# Designing a nanobody against the quinol monooxygenase YgiN

The target is the quinol monooxygenase YgiN from Jiangella: MSEPFIFVSNHRVKEGRLEELCRLCREYADFVEANEPRAMGFRLSIDDDGPRLSHIIVQPDAAAMDEHLKMAHERIGAALELVDTTSVEVYGQPGPLLAEALRHNADMGVPVAIASERLGGFARPVAA

The starting nanobody, numbered sequentially along its chain, is: EVQLVESGGGLVQAGGSLRLSCVASGIKLNTYIMAWYRQPPGNERDWVATIMRDGTLYADSVKGRFTVSRDNAKNTLYLQMNSLEPEDTATYYCWDFGTFIWGQGTLVTVSS

Here is the predicted structure of the unmutated complex.
């Protein structure tokens, strides 16, 4: 099995936008579940104290992550308007589309970390 | 068949102004994120400005001199460049977040 590709981003929710963001995030998660059968994991969570949003995506490879960016771009864009991104972390070698997006975030001053060298790890199948 | 086409570049004297256009076909520019980049001769592409539906951001080197805007009815992104300096000489590209498409570029030369 190839190494899972992992994407993590963190965001501060803009003042007054939490309710709208939560609605968009639920719709976004439903869209990905319905339309991206290769995605291995997808999580959007709000800090208990609010208003911080965390996003975790687990993909089978970098190509699946790039396809996600193309398929979900409107939902991603809508959510990004409601937050300020505070960090992005990638575990794996980004594909060309994600690399462009990461560079754009870095250009705008967002901390971006890419950990492309795998030292080890595993994933177990989910038991029924 | 999605394309971004820049125009409006040319030769201008330092202190002058130019307005660049980026016309889209095959997509609607009502996406949430679009950007301008530039590539000086012999150098890498540098970020210039980003426009979102309700916000704009600028590189420090152009802040106060350049303004990004868009006209969704004309499917066009603009870059108004004022108080141009020789260091602004570059090929200017537009980039769309949703499609990850780059235009072919338009050359701006700023002479002393």

All structures and effects described here come from computational prediction, and none has been confirmed by experiment.

## 1. Ile33 and Gly98

The first design has methionine in place of Ile33 in CDR1 and tyrosine in place of Gly98 in CDR3. Predicted binding is weaker than for the template, the best design so far, which here is the starting nanobody.

Originally, Ile33 only grazes the target's Leu80 and His104, and Gly98 its Lys70 and His73. Now Met33 packs on target Glu100 and Ala101, while Tyr98 hydrogen-bonds to Glu100 and rests on His104. The nanobody has moved into a different pose, so these contacts are not simple additions to the old interface. Both substitutions are dropped.

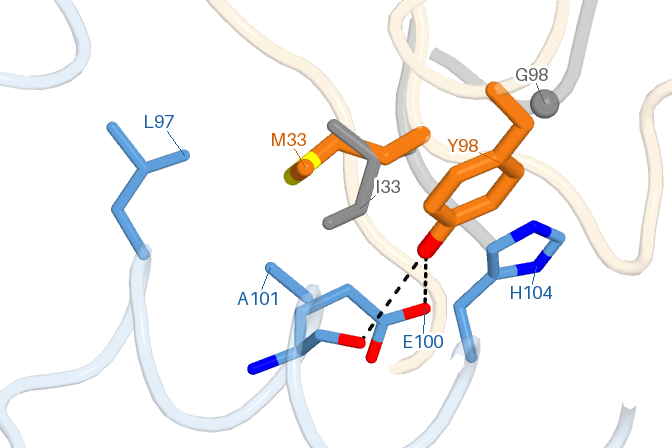
Methionine in place of Ile33 and tyrosine in place of Gly98 near target Glu100, Ala101 and His104, with the old binder laid onto the new pose, old side chains gray, new ones orange and target residues blue. Throughout, dashed lines are the polar contacts of just the one model drawn; the text counts only contacts that most of the models share.

## 2. Phe100

Tryptophan in place of Phe100, in CDR3, is expected to reduce affinity sharply. The phenylalanine lies against the target's Leu69, Leu97, Glu100 and Ala101, a largely nonpolar patch formed by helices. With tryptophan, no reliable pose emerges. The larger double ring may not fit there, and Phe100 stays.

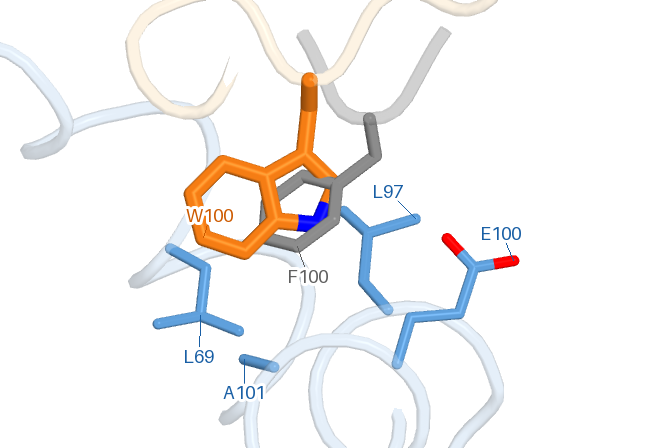
Tryptophan in place of Phe100, with target Leu69, Leu97, Glu100 and Ala101.

## 3. Tyr32 and Leu57

Lysine in place of Tyr32 in CDR1, with glutamate in place of Leu57 in CDR2, is predicted to be severely damaging. In the template, Tyr32 covers the target's helical Glu74, Gly77 and Ala78, and Leu57 meets its Met108. The new design has no dependable placement. Both substitutions put charges where uncharged side chains packed, but their effects cannot be separated here, and neither is kept.

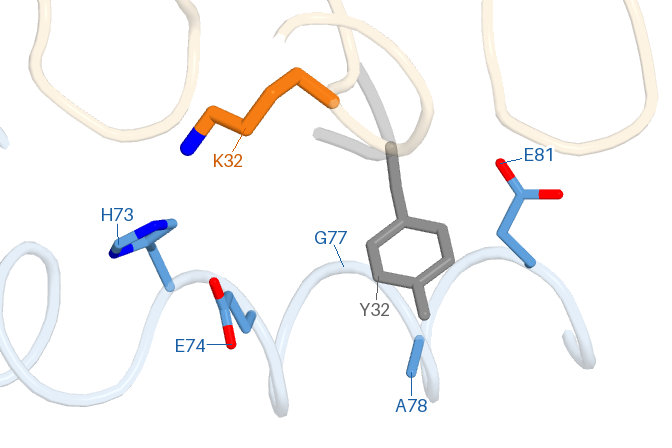
Lysine in place of Tyr32, laid onto the earlier pose beside target Glu74, Gly77 and Ala78.

## 4. Met52 and Arg53

In CDR2, glutamine in place of Met52 and lysine in place of Arg53 are together expected to enhance affinity. Met52 only brushes target Glu81, and Gln52 brushes both Leu80 and Glu81. Lys53 keeps the arginine's positive charge, its packing on Glu81 and its backbone hydrogen bond to that residue. The contacts change too little to explain the gain. This design becomes the template.

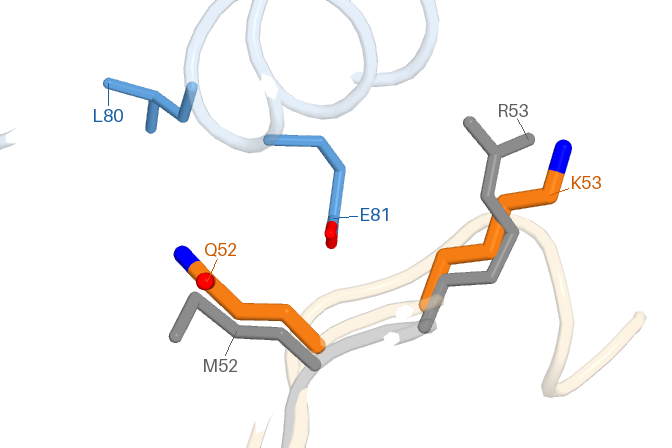
Glutamine in place of Met52 and lysine in place of Arg53, with target Leu80 and Glu81.

## 5. Phe97

With arginine in place of Phe97 in CDR3, predicted affinity increases. The phenylalanine packs on the target's Ile76 and Ala101. Arginine gives up Ile76, keeps Ala101 and hydrogen-bonds to His104 and Asn105 on the same helix. Its long stem can still pack while its tip donates hydrogen bonds, which probably suits this partly polar surface better than a plain ring. Arg97 is carried forward.

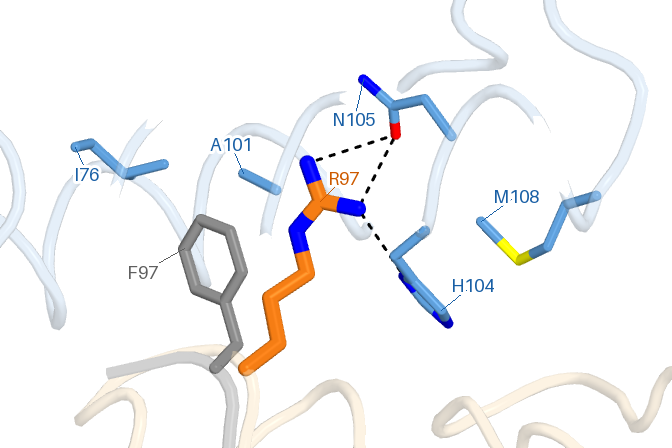
Arginine in place of Phe97, with target Ile76, Ala101, His104 and Asn105.

## 6. Thr31

Histidine in place of Thr31, in CDR1, leaves predicted binding about the same. Neither side chain makes a lasting contact with the target, which may explain the indifference, although the neighboring Tyr32 gains packing on target His73. The template keeps threonine.

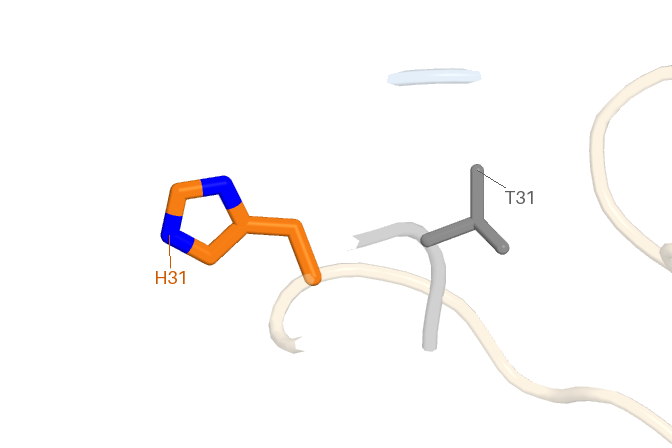
Histidine in place of Thr31, with no target residue close enough to be drawn.

## 7. Thr99

Methionine in place of Thr99, in CDR3, is predicted to be tolerated, with no clear gain. Threonine hardly reaches target His73, whereas the longer methionine packs on it. The binder's Tyr32 also gains packing and a hydrogen bond there. Added contacts evidently need not raise predicted affinity, and the template is unchanged.

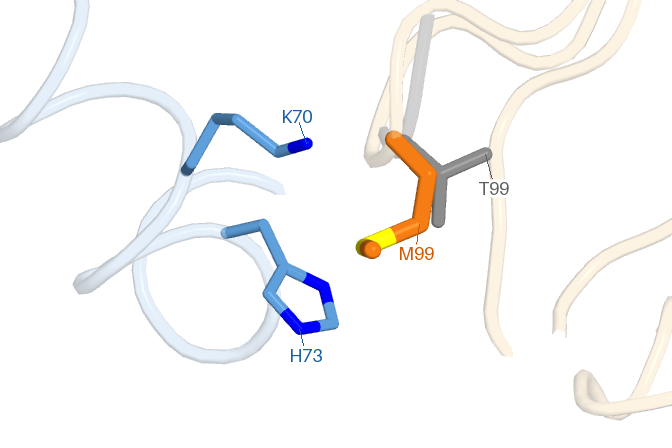
Methionine in place of Thr99, with target Lys70 and His73.

## 8. Tyr32, Ile33, Ala35 and Asp54

This design puts valine in place of Tyr32, asparagine in place of Ile33 and serine in place of Ala35 in CDR1, plus isoleucine in place of Asp54 in CDR2. Predicted binding is much weaker.

In the template, Tyr32 rests on the target's Gly77, Ala78 and Glu81, Ile33 rests on Leu80, and Ala35 grazes His104. Asp54 forms a salt bridge with Lys14 in a target loop, though it also lies near the like-charged Glu81. The new design finds no convincing pose. Losing nonpolar packing and a charge pair at once is a plausible cause, and the whole set is discarded.

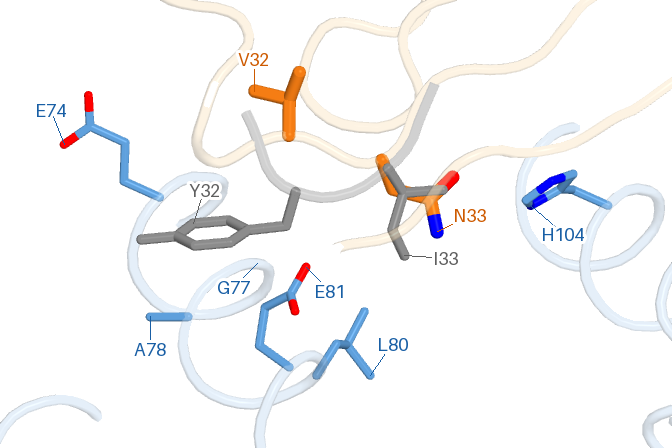
Valine in place of Tyr32 and asparagine in place of Ile33, laid onto the earlier pose near target Gly77, Ala78, Leu80 and Glu81.

## 9. Gly55 and Tyr58

Predicted affinity holds roughly steady with glutamate in place of Gly55 and isoleucine in place of Tyr58, both in CDR2. Neither original residue has a steady target contact, nor does Ile58. Glu55 forms a salt bridge with target Lys14 but also approaches the negative Asp84, and the binder's Lys53 loses its backbone hydrogen bond to Glu81. Gains and costs may cancel, and the pair is not adopted.

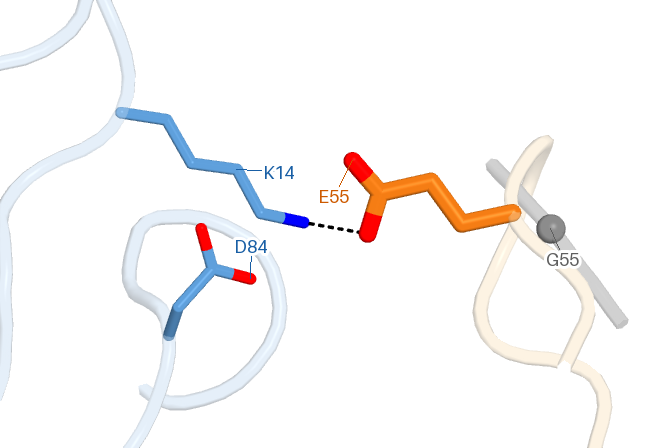
Glutamate in place of Gly55, with target Lys14 and Asp84.

## 10. Tyr32, Asp54, Leu57 and Trp95

Here the binder has phenylalanine in place of Tyr32, glutamine in place of Asp54, isoleucine in place of Leu57 and, in CDR3, asparagine in place of Trp95. The combination is expected to reduce affinity greatly.

No trustworthy pose is found. The substitutions at 32 and 57 are conservative, but Gln54 lacks the charge that pairs with target Lys14. Asn95 lacks the broad ring that packs on target Glu100 and His104 and hydrogen-bonds to Glu100. Those losses are reasonable suspects, though neither is isolated. The template stands.

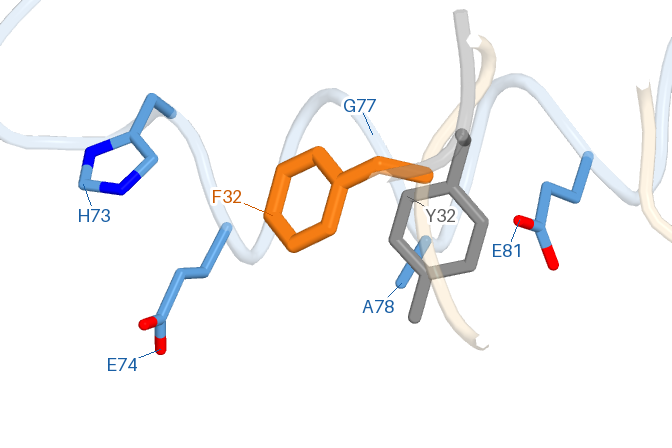
Phenylalanine in place of Tyr32, with target Gly77, Ala78 and Glu81.

## 11. Thr50 and Gly98

With aspartate in place of Thr50 in CDR2 and aspartate in place of Gly98 in CDR3, predicted affinity decreases steeply. Asp50 preserves the threonine's hydrogen bond and packing with target His104 but loses Met108. Asp98, like the glycine, only skims target Leu69 and His73, and now Gly77 as well. The binder's Arg97 loses its hydrogen bond to Asn105. Carboxylates are costly to shield from water without a positive partner, which may contribute. Neither is retained.

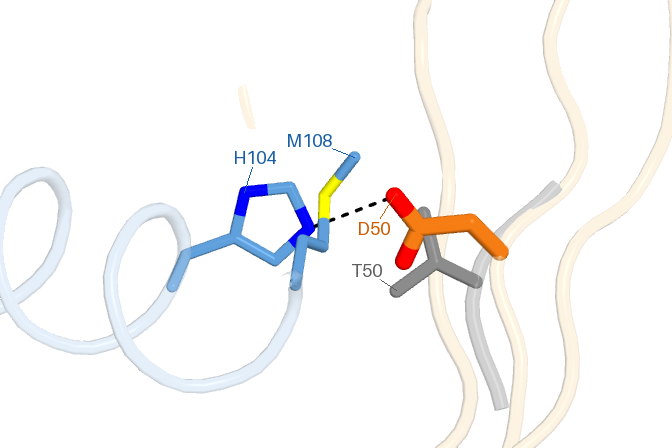
Aspartate in place of Thr50, with target His104 and Met108.

## 12. Tyr32

Lysine in place of Tyr32, this time alone, is predicted to be tolerated, with little change in binding. The ring's packing on target Gly77, Ala78 and Glu81 gives way to glancing contacts with Glu74 and Glu81, whose negative charges may offer some compensation. This casts suspicion on Glu57 in design 3, although the template has changed since then. Tyr32 remains.

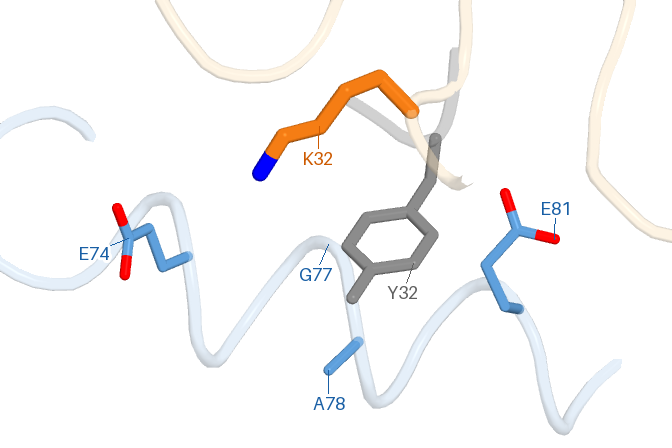
Lysine in place of Tyr32, with target Glu74, Gly77, Ala78 and Glu81.

## 13. Leu29, Thr31, Gly55 and Thr99

This design combines threonine in place of Leu29 and histidine in place of Thr31 in CDR1 with glutamate in place of Gly55 and methionine in place of Thr99. It is predicted to be advantageous.

Leu29 has no stable contact, but the hydroxyl-bearing Thr29 hydrogen-bonds to target Glu74. His31 stays clear of the target, Glu55 again pairs with Lys14 near Asp84, and Met99 packs on His73. Elsewhere, the binder's Tyr32 gains packing on Glu74, Arg97 packs on His104, and Gln52 hydrogen-bonds to the backbone of Leu80, while Lys53 loses its backbone bond to Glu81.

Only Thr29 has not already appeared in a neutral design. That makes it a candidate for the gain, but the substitutions may also work only together. All four enter the template.

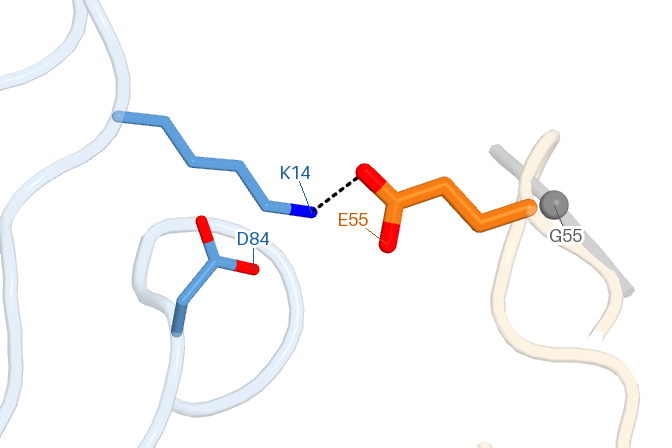
Glutamate in place of Gly55, shown with target Lys14 and Asp84.

## 14. Leu57

Phenylalanine in place of Leu57 makes no appreciable difference to predicted affinity. In this template the CDR2 leucine has only slight contact with target Met108, and the larger ring packs against it. The site appears to accept nonpolar bulk without rewarding it, so Leu57 stays.

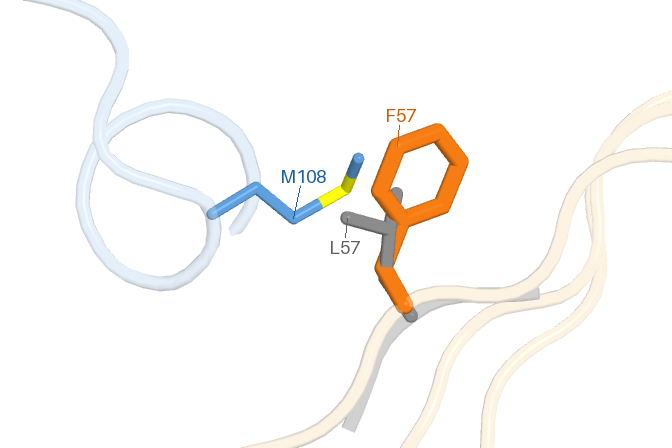
Phenylalanine in place of Leu57, with target Met108.

## 15. Tyr32, Gln52, Trp95 and Arg97

Phenylalanine in place of Tyr32, valine in place of Gln52, threonine in place of Trp95 and leucine in place of Arg97 are together predicted to be highly damaging. The design cannot be placed with confidence. Valine and leucine side chains cannot reproduce the hydrogen bonds of Gln52 to target Leu80 or of Arg97 to His104 and Asn105. Threonine is probably too small to span Glu100 and His104 as Trp95 does. The blame cannot be apportioned, and none is kept.

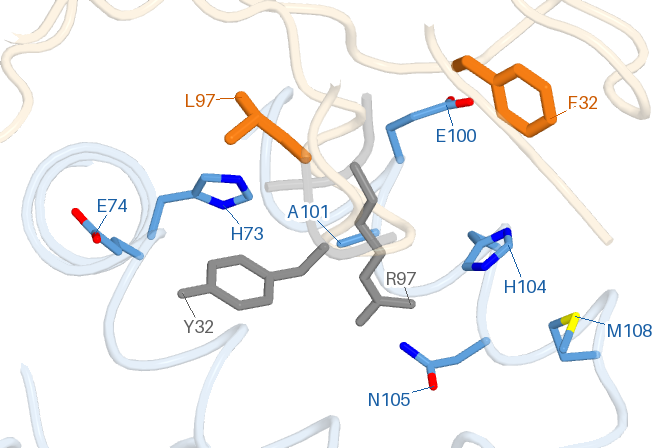
Leucine in place of Arg97 and phenylalanine in place of Tyr32, with target Glu74, Ala101, His104 and Asn105.

## 16. Asn30, Lys53, Arg97 and Phe100

With histidine in place of Asn30 in CDR1, asparagine in place of Lys53, and serine in place of both Arg97 and Phe100, predicted binding is far weaker.

His30 loses the asparagine's hydrogen bond to target Glu74 and merely grazes Glu81, and the binder's Thr29 also lets go of Glu74. Asn53 still packs on Glu81, hydrogen-bonds to its backbone and removes a positive charge near target Arg17. In CDR3, Ser97 makes no steady contact and Ser100 retains only target Leu97. These losses probably outweigh any relief at position 53, and the template is retained.

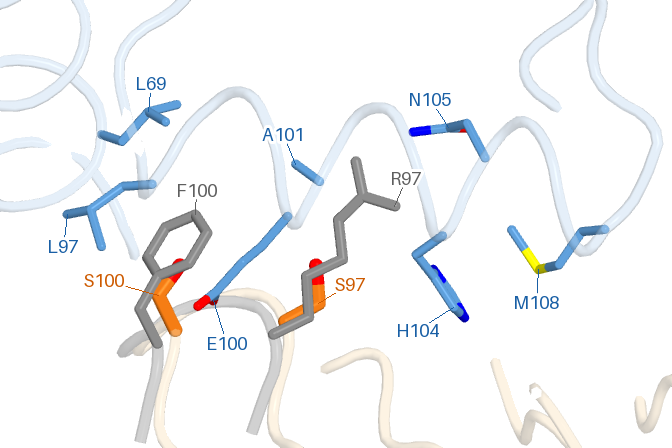
Serine in place of both Arg97 and Phe100, with target Leu69, Leu97, Ala101, His104 and Asn105.

## 17. Tyr32, Gln52, Arg97 and Phe100

Predicted affinity decreases markedly with arginine in place of Tyr32, leucine in place of Gln52, tryptophan in place of Arg97 and asparagine in place of Phe100. No reliable pose results. The design trades Arg97's flexible donor to target His104 and Asn105 for a rigid ring, and offers a small amide to the nonpolar patch around Leu69 and Leu97. It also alters the side chains facing the target's Glu74 to Glu81 stretch. Any of these could contribute, and all are dropped.

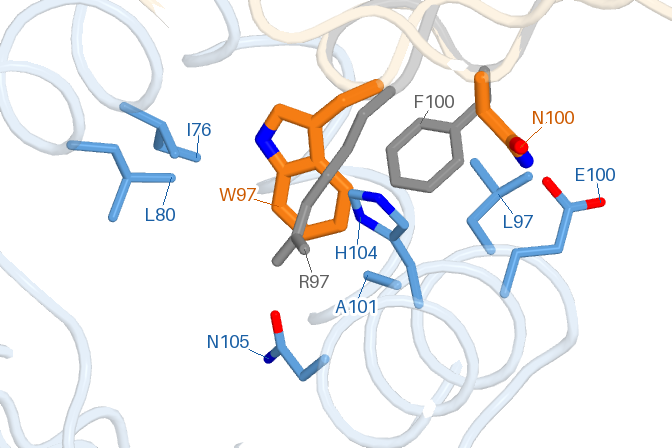
Tryptophan in place of Arg97 and asparagine in place of Phe100, laid onto the earlier pose near target Leu97, Ala101, His104 and Asn105.

## 18. Phe100

Threonine in place of Phe100 is expected to reduce affinity substantially. It keeps contact with target Leu97 and Glu100 but loses Leu69 and Ala101. The binder's Trp95 gains packing on Ala101 and its Trp102 on Glu100, while Thr29 loses its bond to Glu74 and Arg97 its packing on His104. Since the larger tryptophan also fares badly, the patch appears to need something close to phenylalanine in size and shape. Phe100 is kept.

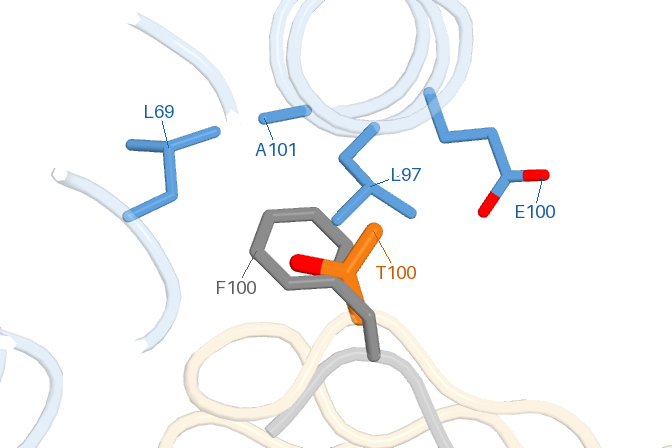
Threonine in place of Phe100, with target Leu69, Leu97, Glu100 and Ala101.

## 19. Tyr32, Gln52, Lys53 and Met99

This design has arginine in place of each of Tyr32, Lys53 and Met99, and leucine in place of Gln52. Predicted binding is much weaker.

Arg32 only skims target His73 and Glu81, where tyrosine covers Glu74, Gly77, Ala78 and Glu81. Leu52 packs on Glu81 but lacks the hydrogen bond to Leu80. Arg53 trades packing on Glu81 for a backbone hydrogen bond and remains near the like-charged Arg17. Arg99 keeps the packing on His73 and adds a hydrogen bond, and the binder's Asp54 gains a salt bridge to Arg17. However, Thr29 loses its bond to Glu74 and Arg97 its packing on His104. The new polar contacts apparently do not repay the losses, and the template stands.

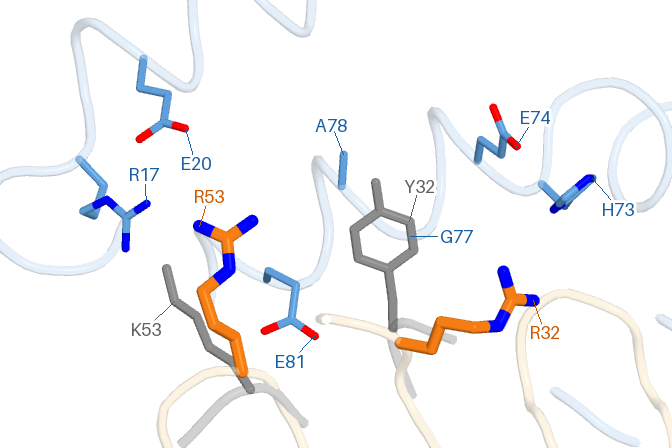
Arginine in place of both Tyr32 and Lys53, with target Arg17, His73, Glu74 and Glu81.

## The resulting nanobody

Design 13 is the best overall, with a confidently modelled interface and far stronger predicted binding than the start. It carries Thr29, His31, Gln52, Lys53, Glu55, Arg97 and Met99.

Its sequence is: EVQLVESGGGLVQAGGSLRLSCVASGIKTNHYIMAWYRQPPGNERDWVATIQKDETLYADSVKGRFTVSRDNAKNTLYLQMNSLEPEDTATYYCWDRGMFIWGQGTLVTVSS

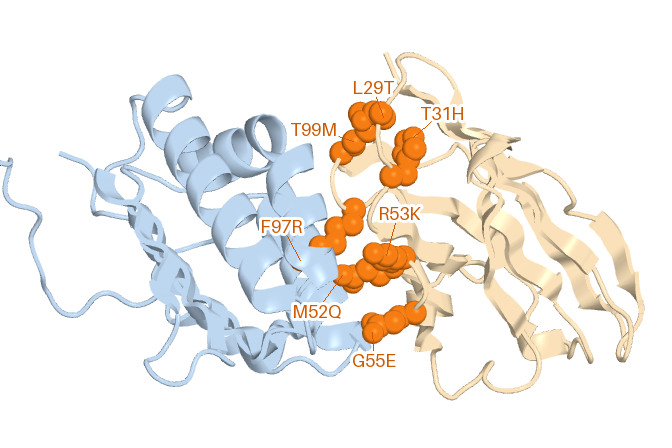
The whole final complex, with the target pale blue, the binder pale orange and the side chains that differ from the start as orange spheres.

## What this target wants from a binder

The predictions favor a binder anchored on the target helix that runs from Leu97 to Met108. The clearest preferences lie in CDR3: phenylalanine at 100 for the patch around target Leu69, Leu97 and Ala101, and arginine at 97 to hydrogen-bond with His104 and Asn105. The binder's Trp95 and Thr50 also engage this helix, and are changed only in combinations that fare badly. Its framework residues Tyr37, Arg45, Trp47 and Trp102 contact the same helix but are untested.

Along the target's His73 to Glu81 stretch, the favored design offers hydrogen-bond donors at binder positions 29 and 30 for Glu74, and at 52 for the Leu80 backbone. Tyr32, Ile33, Lys53 and Met99 supply packing, and Glu55 pairs with target Lys14 nearby. The evidence for these individual choices is weaker. Separate substitutions at 31, 32, 57 and 99 are tolerated without a predicted gain.

The predictions argue most clearly against making binder position 100 larger, or small and polar. With less certainty, they disfavor shrinking Trp95, giving up Arg97, and introducing acidic side chains at 50, 57 or 98.